# An antibody Fv against a 4a-hydroxytetrahydrobiopterin dehydratase

A leucine, flanked by a glycine and a phenylalanine, sat near the N terminus of our target, 4a-hydroxytetrahydrobiopterin dehydratase from Candidatus Adlerbacteria. Our binder was an antibody Fv, and its starting version had no dependable pose. Every structure here, and every verdict on whether binding rose or fell, came from computation rather than measurement.

The target: MSRMGLFYIGWTTDIGGQKICRIFEFNNFVEAVRFVNEIATITEEAWHHPDVHIFYNKVVLDLTTHDVSGVSEKDYILAGKIDEISK

The starting design: VH: QVQLQHSGGGLEQPGGSLRISCAASGFTSSYYLGSWVRQAPGKGLQWVSTISGSGSSTHYADSVRGRFTVSRDTSKNMVYLQMNSLRVEDTALYYCVKLEALREFWGQGTLVTVSS VL: DIQMTQSPATLSVSPGETVTLSCRASQSISDDLAWYRHKAGQAPMILVSGASNRASGAPARFSGSGYGTEFTLTITSLQSEDFAVYYCLQSRSYQSTFGQGTKVEVK

Folding the sequences together gives this model.
């Protein structure tokens, strides 16, 4: 679990327990896009995809499992792989 | 630019209630985290409460658990602290703190005074 | 509860000096420690997170070190804005605890 000052910066659950979310920050736009491209490879292999939001040098990822209308083990497994890519 | 505006402070009697709020503007993402930190006169900083960006996870210092409730309104970019069963010891300058893009932003604080 | 103890309580120094502030946790907090500077009349400012990672916007003269229970903040070449109160913060669990503060004042 990741911490920054007063805050957890790891994966957090939304209000209804319907998804887990995390924000990632990079040095610049090129590195943010590179991260998204790396994620694309593992998410296609897993056939399980996050919602991806890019705000210049920041990437926000949302993970959920639609066919169970919430968060499943697939989401946590993919979150772990994404965390390894971000290091 | 991210800005945090406080409102709702003031004077209350012990046992009373007060709601303080913090309006955020200028942030670039729909995901954010909020926290309350207070400083009593002549004392150091004390963490009070934290709410996750989704609002489903809330945490409280032992000294306020059961009396204070942190909440948020994402449509208005607001974070609230409902303070019930107030005690003289709750007298403090209350800071709203927000994490945006992995950077902490602090408001200037609102004063809450609890006295008879 | 994890208790955070800062030392010294007060430090009297001159501008340009290098100082080291200490923070001790009552139990291991790994590297889940942050440092803040609080100048009178202003909101606190985070300087360091993760024990040793200088926060965005914090001046380069601030550096943190430590792991487990013993942590330090070093300020090289003190500037006028550095005469303030400094707090360490542990956040090992979902509970956060500030130390009682170290006041750095002009000699």
């Amino acid at each position: 679990m990741s911490r920054m000052g007063l805050f957890y910066i790891g994966w957090t659950t939304d209000i209804g327990g319907q998804k887990i979310c995390r924000i990632f920050e990079f040095n610049n736009f090129v590195e943010a896009v590179r991260f998204v491209n790396e994620i694309a490879t593992i998410t296609e292999e897993a056939w399980h995809h996050p919602d991806v939001h890019i705000f210049y040098n920041k990437v926000v990822l949302d993970l959920t499992t639609h066919d169970v209308s919430g968060v499943s083990e697939k989401d946590y497994i993919l979150a772990g792989k994404i965390d390894e890519i971000s290091k | 630019q991210v800005q945090l505006q406080h409102s709702g402070g003031g004077l209350e009697q012990p046992g009373g209630s007060l709601r303080i709020s913090c309006a955020a503007s200028g942030f670039t993402s729909s995901y954010y985290l909020g926290s309350w930190v207070r400083q009593a006169p002549g004392k150091g900083l004390q963490w009070v409460s934290t709410i996750s960006g989704s609002g489903s996870s809330t945490h409280y210092a032992d000294s306020v658990r059961g009396r204070f409730t942190v909440s948020r309104d994402t449509s208005k970019n607001m974070v609230y602290l409902q303070m019930n069963s107030l005690r003289v010891e709750d007298t403090a300058l209350y800071y709203c703190v927000k994490l945006e893009a992995l950077r902490e932003f602090w408001g200037q604080g609102t004063l809450v005074t609890v006295s008879s | 509860d994890i208790q955070m103890t800062q030392s010294p309580a007060t430090l009297s120094v001159s501008p340009g000096e290098t100082v080291t502030l200490s923070c001790r946790a009552s139990q291991s907090i790994s590297d889940d420690l942050a440092w803040y500077r609080h100048k009178a009349g202003q909101a606190p400012m985070i300087l360091v997170s993760g024990a040793s990672n200088r926060a965005s916007g914090a001046p380069a003269r601030f550096s943190g070190s430590g792991y487990g229970t013993e942590f330090t903040l070093t300020i090289t070449s003190l500037q006028s804005e550095d005469f303030a109160v400094y707090y360490c913060l542990q956040s090992r669990s979902y509970q956060s605890t500030f130390g009682q503060g170290t006041k750095v004042e002009v000699k």

I'll mark the binder's residues HC or LC, for heavy or light chain, numbered sequentially along each. Residues without that mark belong to the target.

## CDR-H1 and CDR-H3

We began with glycine in place of HC Leu33, and engagement with the target likely intensified a great deal. A credible pose appeared, with the glycine just grazing Phe7. Since glycine offers no side chain, the gain probably came from making room or letting the loop bend. This became the running best.

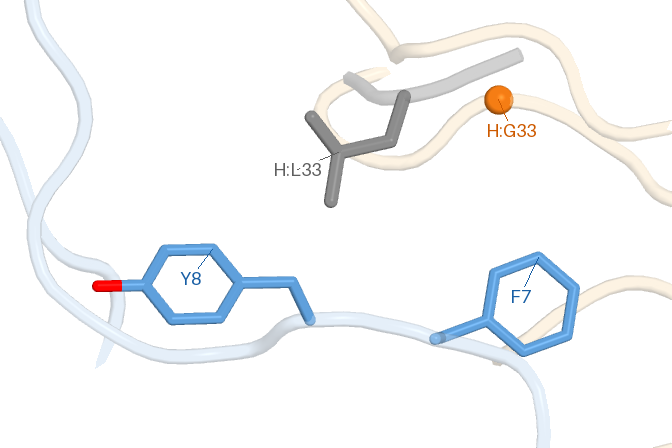
Glycine in place of HC Leu33 near Phe7 and Tyr8, with the old side chain gray, the new orange and target residues blue. The close-ups each come from a single predicted structure, whose polar contacts are dashed; some don't hold up in repeat predictions, and the text doesn't count them.

Next came arginine in place of HC Tyr32, and predicted binding strength seemed far lower than for the running best. The tyrosine had rested against Ile9 and Ile23, whereas the variant found no reliable pose. A charged side chain presumably suited those greasy neighbors poorly.

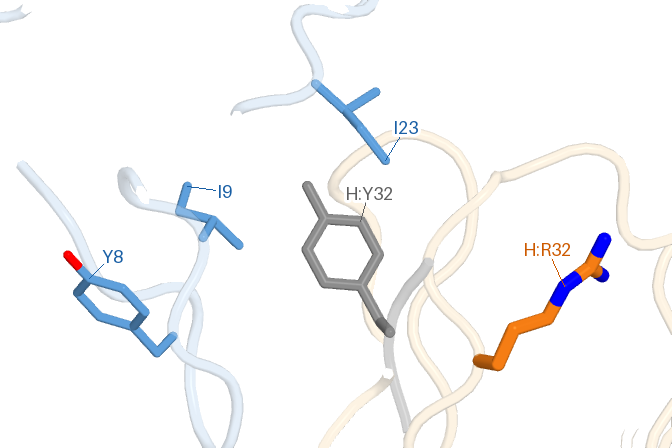
Arginine in place of HC Tyr32, laid onto the earlier pose, with Tyr8, Ile9 and Ile23.

We then evaluated phenylalanine in place of HC Tyr31, which hurt modelled binding. The tyrosine had lain against Ile23 and Val60, but the phenylalanine held no lasting contact. The pose shifted, HC Tyr32 left Ile23, and hydrogen bonds to Lys58 and Glu25 disappeared. The hydroxyl may have mattered in this setting, though the contacts didn't show how.

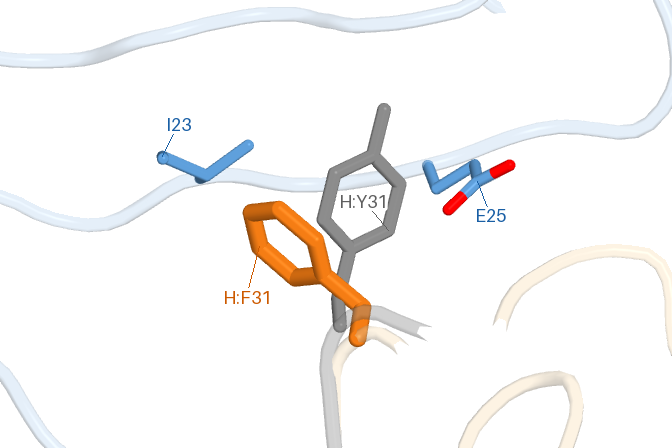
Phenylalanine in place of HC Tyr31 near Ile23 and Glu25, with the old binder laid onto the new pose.

It would seem that methionine in place of HC Lys98 left predicted affinity lower. Both side chains only brushed Phe7, so local contacts explained little. Farther away, HC Tyr31 lost Val60, HC Tyr32 lost Ile23, and LC Ser49 lost its hydrogen bond to the Arg3 backbone.

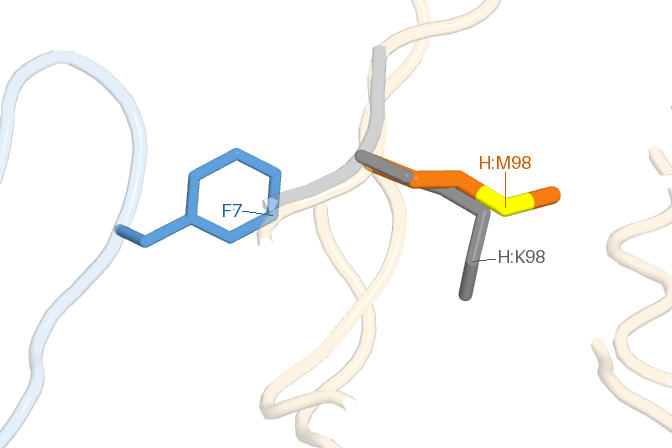
Methionine in place of HC Lys98 near Phe7, with the old binder laid onto the new pose.

With tyrosine in place of HC Gly34, arginine in place of HC Lys98 and histidine in place of HC Leu102, computed binding came out far weaker. No convincing pose remained. The leucine had leaned on Ile9 and Glu25, while the other two had skimmed Phe7. Crowding near Phe7 or lost nonpolar packing could each have been responsible.

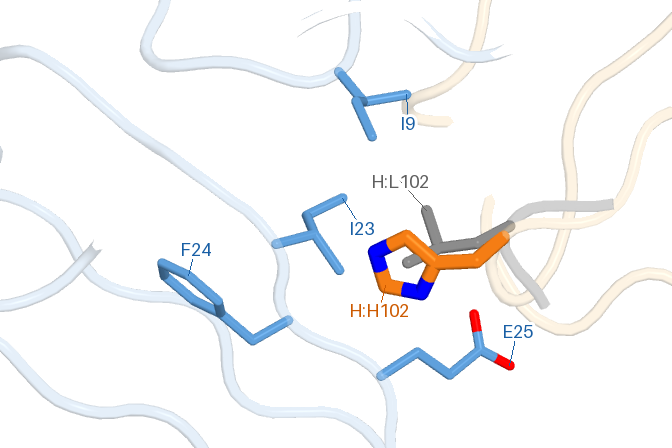
Histidine in place of HC Leu102, laid onto the earlier pose, with Ile9, Ile23, Phe24 and Glu25.

Glycine in place of HC Ser29, methionine in place of HC Tyr31 and phenylalanine in place of HC Leu102 left the Fv a much weaker predicted binder, without a settled pose. The serine had been marginal, but the tyrosine and leucine had covered Ile23, Val60 and Ile9. Reshaping both may have spoiled that fit.

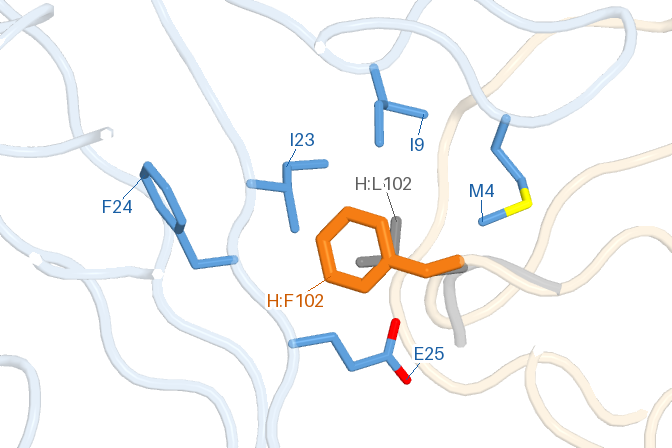
Phenylalanine in place of HC Leu102, laid onto the earlier pose, with Met4, Ile9, Ile23, Phe24 and Glu25.

With isoleucine in place of HC Gly33, engagement likely faded sharply. The glycine's light touch on Phe7 gave way to no dependable pose, as with the original leucine. That suggested a bulky side chain didn't fit here.

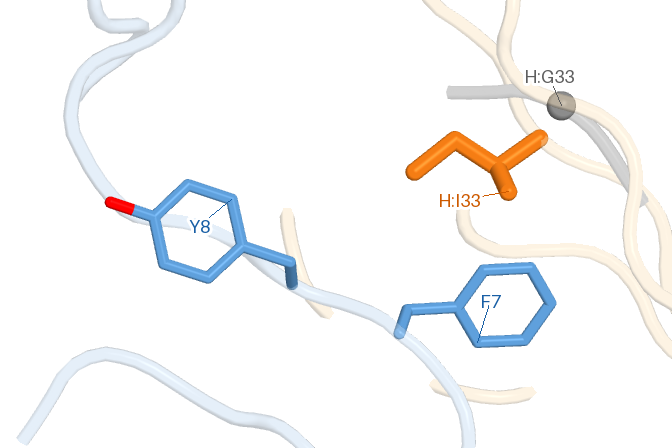
Isoleucine in place of HC Gly33, laid onto the earlier pose, with Phe7 and Tyr8.

For proline in place of HC Gly33, predicted binding strength seemed far lower, and the pose beside Phe7 again dissolved. Proline is compact, but it adds a ring and restricts the backbone. A need for space, flexibility or both would fit everything tried here, so the glycine stayed.

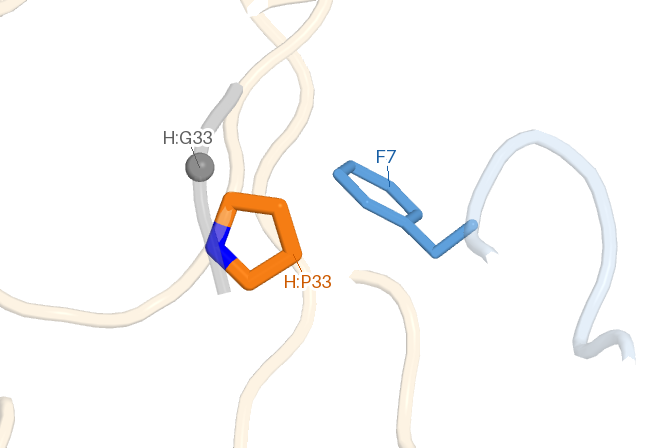
Proline in place of HC Gly33, laid onto the earlier pose, with Phe7.

## CDR-H3 and the light chain

We evaluated leucine in place of HC Ala101, which helped predicted binding. The alanine's backbone had hydrogen-bonded to Glu25; the leucine instead settled against Phe55 and Lys58. HC Thr28 traded its hydrogen bond to Lys58 for contact with Phe55, and HC Tyr31 gained packing on Cys21 and a hydrogen bond to Asp62. LC Ser49 lost its bonds to the Arg3 and Gly5 backbone. The added nonpolar contact apparently outweighed these losses, and this became the running best.

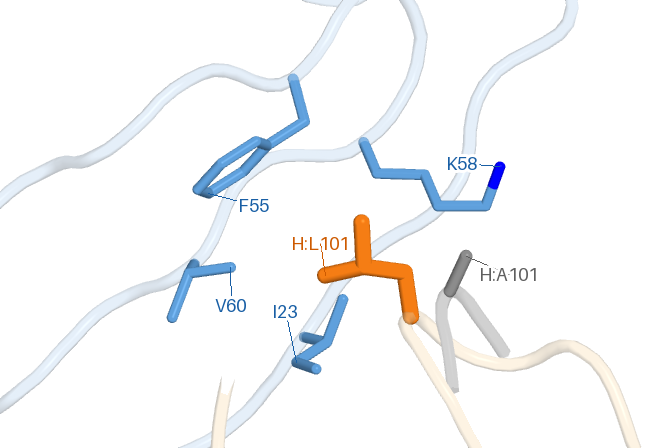
Leucine in place of HC Ala101 near Ile23, Phe55, Lys58 and Val60, with the old binder laid onto the new pose.

It would seem that phenylalanine in place of HC Leu102, isoleucine in place of LC Ser56 and glycine in place of LC Leu89 left expected affinity far lower. No trustworthy pose survived. HC Leu102 had by now nestled against Met4, Ile9 and Ile23, and LC Leu89 against Gly5 and Leu6, while the serine had only grazed Glu25 and Lys58. Losing either leucine could have been costly.

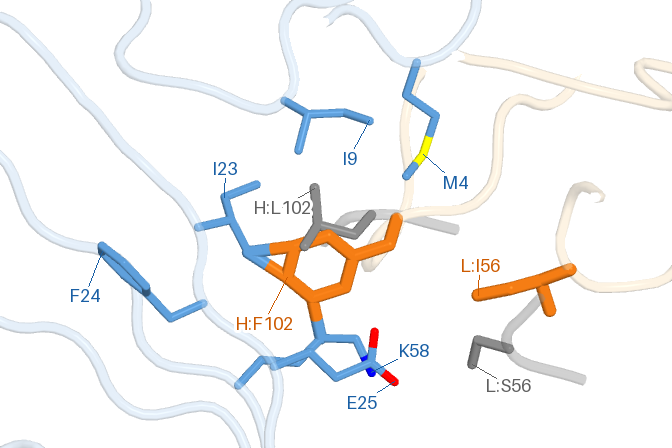
Phenylalanine in place of HC Leu102 and isoleucine in place of LC Ser56, with Met4, Ile9, Ile23, Phe24, Glu25 and Lys58.

With tryptophan in place of LC Asp31, modelled binding came out far weaker than for the running best. Neither residue kept a steady hold on the target. HC Tyr31 slipped off Ile23, but the contacts didn't account for so large a drop.

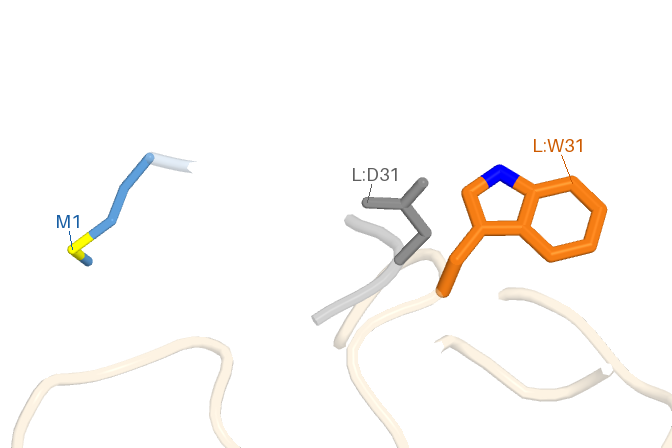
Tryptophan in place of LC Asp31, with Met1.

## The heavy-chain loops and their neighbors

Histidine in place of HC Ser29, together with phenylalanine in place of HC Tyr31, left the Fv a stronger predicted binder. The histidine reached Ile23, where the serine had made no lasting contact. The phenylalanine gave up the hydrogen bond to Asp62, kept Cys21, Ile23 and Val60, and added Thr12 and Asp14. This same phenylalanine had been unfavorable earlier, so its value probably depended on context, perhaps the histidine or HC Leu101. Both changes joined the running best.

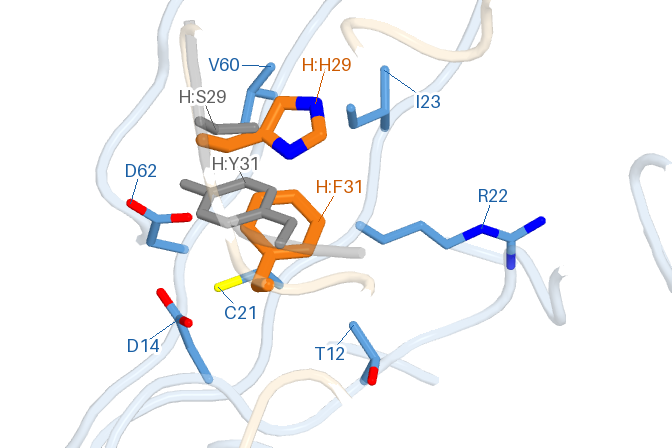
Phenylalanine in place of HC Tyr31 and histidine in place of HC Ser29, with Thr12, Asp14, Cys21, Arg22, Ile23, Val60 and Asp62.

With leucine in place of HC Phe31, phenylalanine in place of HC Tyr32 and arginine in place of LC Ser49, engagement likely fell steeply. The broad packing at HC 31 shrank to a glancing touch on Thr12, and HC 32 let go of Ile9, Thr12 and Ile23. The arginine lay against Met4, as the serine had. HC His29 also left Ile23, and new contacts with Met4 and Leu6 apparently couldn't compensate. The damage seemed centered on CDR-H1, though no change was isolated.

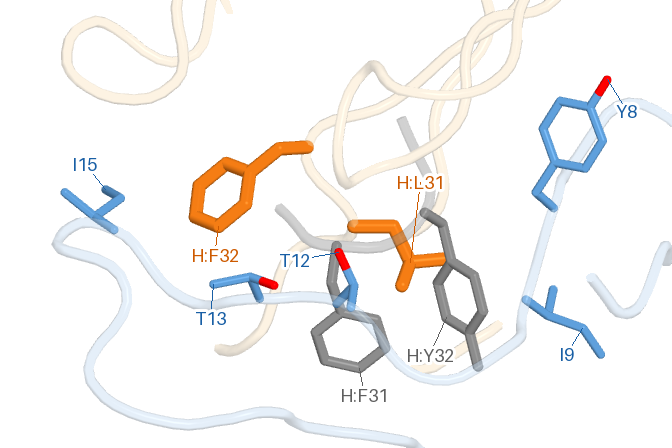
Leucine in place of HC Phe31 and phenylalanine in place of HC Tyr32 near Tyr8, Ile9, Thr12, Thr13 and Ile15, with the old binder laid onto the new pose.

For phenylalanine in place of HC Leu99, alanine in place of HC Leu101 and valine in place of LC Ser96, predicted binding strength seemed far lower, with no stable pose. The leucines had covered Phe7, Phe55 and Lys58; the serine had skimmed Leu6. Alanine at HC 101 had supported a pose before, so the other changes probably contributed.

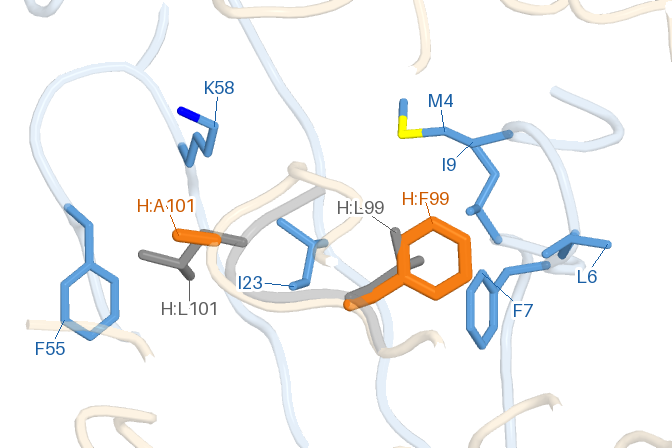
Phenylalanine in place of HC Leu99 and alanine in place of HC Leu101, laid onto the earlier pose, with Met4, Leu6, Phe7, Ile9, Ile23, Phe55 and Lys58.

We evaluated leucine in place of HC Ser30, asparagine in place of HC Gly34 and asparagine in place of HC Ser54, which together helped computed binding. The leucine packed against Ile15, which the serine had merely brushed, and HC 54 moved its contact from Thr13 to Ile15. HC 34 still only grazed Phe7. Elsewhere, HC Tyr32 gained a hydrogen bond to the Ile9 backbone, and LC Phe98 met Leu6. Covering the nonpolar Ile15 was a plausible benefit, but the credit couldn't be divided. All three were carried forward.

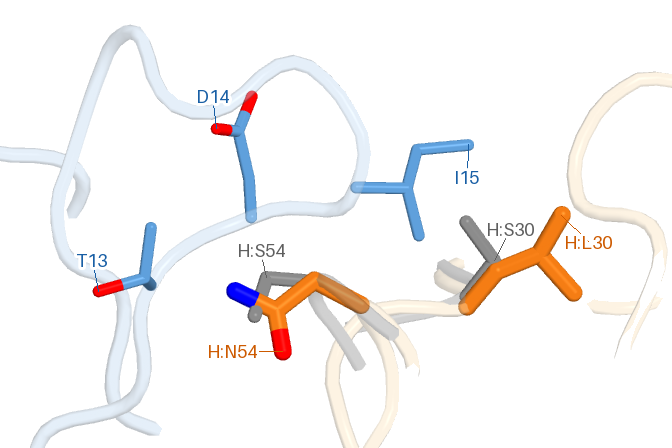
Asparagine in place of HC Ser54 and leucine in place of HC Ser30, with Thr13, Asp14 and Ile15.

It would seem that alanine in place of HC Ser35, asparagine in place of HC Val97 and glycine in place of HC Leu102 left predicted affinity far lower, with no credible pose. The serine and valine had lined Leu6, the valine also meeting Phe7, and the leucine had spanned Met4, Ile9 and Ile23. Adding polarity at one hydrophobic patch while stripping cover from another probably undermined the fit.

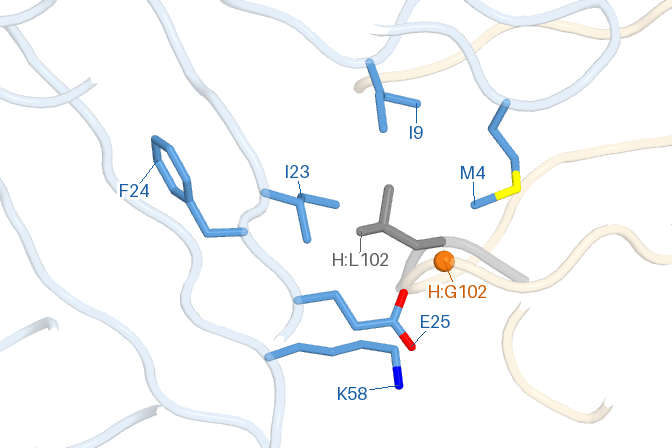
Glycine in place of HC Leu102, with Met4, Ile9, Ile23, Phe24, Glu25 and Lys58.

## The interface as a whole

The best design came from the fifteenth step and carried HC His29, Leu30, Phe31, Gly33, Asn34, Asn54 and Leu101, all on the heavy chain. Its interface was confidently modelled, and its predicted binding far exceeded that of the start.

Its sequence: VH: QVQLQHSGGGLEQPGGSLRISCAASGFTHLFYGNSWVRQAPGKGLQWVSTISGNGSSTHYADSVRGRFTVSRDTSKNMVYLQMNSLRVEDTALYYCVKLELLREFWGQGTLVTVSS VL: DIQMTQSPATLSVSPGETVTLSCRASQSISDDLAWYRHKAGQAPMILVSGASNRASGAPARFSGSGYGTEFTLTITSLQSEDFAVYYCLQSRSYQSTFGQGTKVEVK

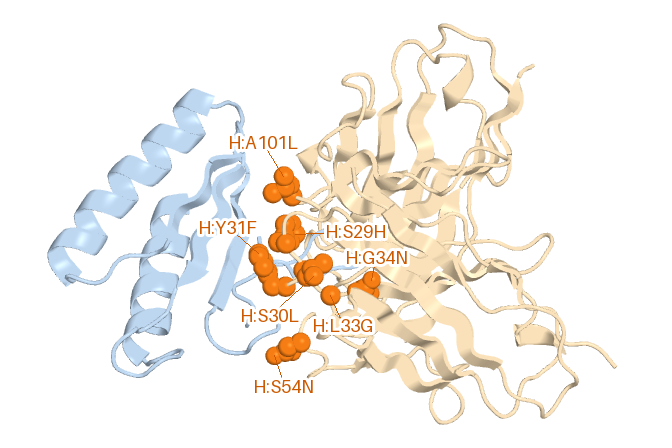
The whole final complex, target pale blue and binder pale orange, with side chains that differ from the start as orange spheres.

So what did this target want? The predictions favored a largely nonpolar pocket for its Leu6, formed between the chains by HC Ser35, Val37, Trp47, Val97 and Trp106 with LC Leu89 and Phe98. HC Glu104 hydrogen-bonded to the Leu6 backbone, and HC Leu99 covered neighboring Phe7.

Around Ile9, Ile23 and Val60, they favored rings: HC Tyr32, with its hydrogen bonds to the target's backbone, and HC Phe31 in the company of HC His29. Leucines suited the remaining patches, with HC 30 on Ile15, HC 101 on Phe55 and Lys58, and HC 102 across Met4, Ile9 and Ile23. Every replacement of HC Leu102 lost the pose, though always alongside other changes.

The predictions argued against bulk or rigidity at HC 33, where glycine did best, and against arginine at HC 32. They also disfavored methionine at HC 98 and tryptophan at LC 31, so even positions with little or no target contact were not free to change.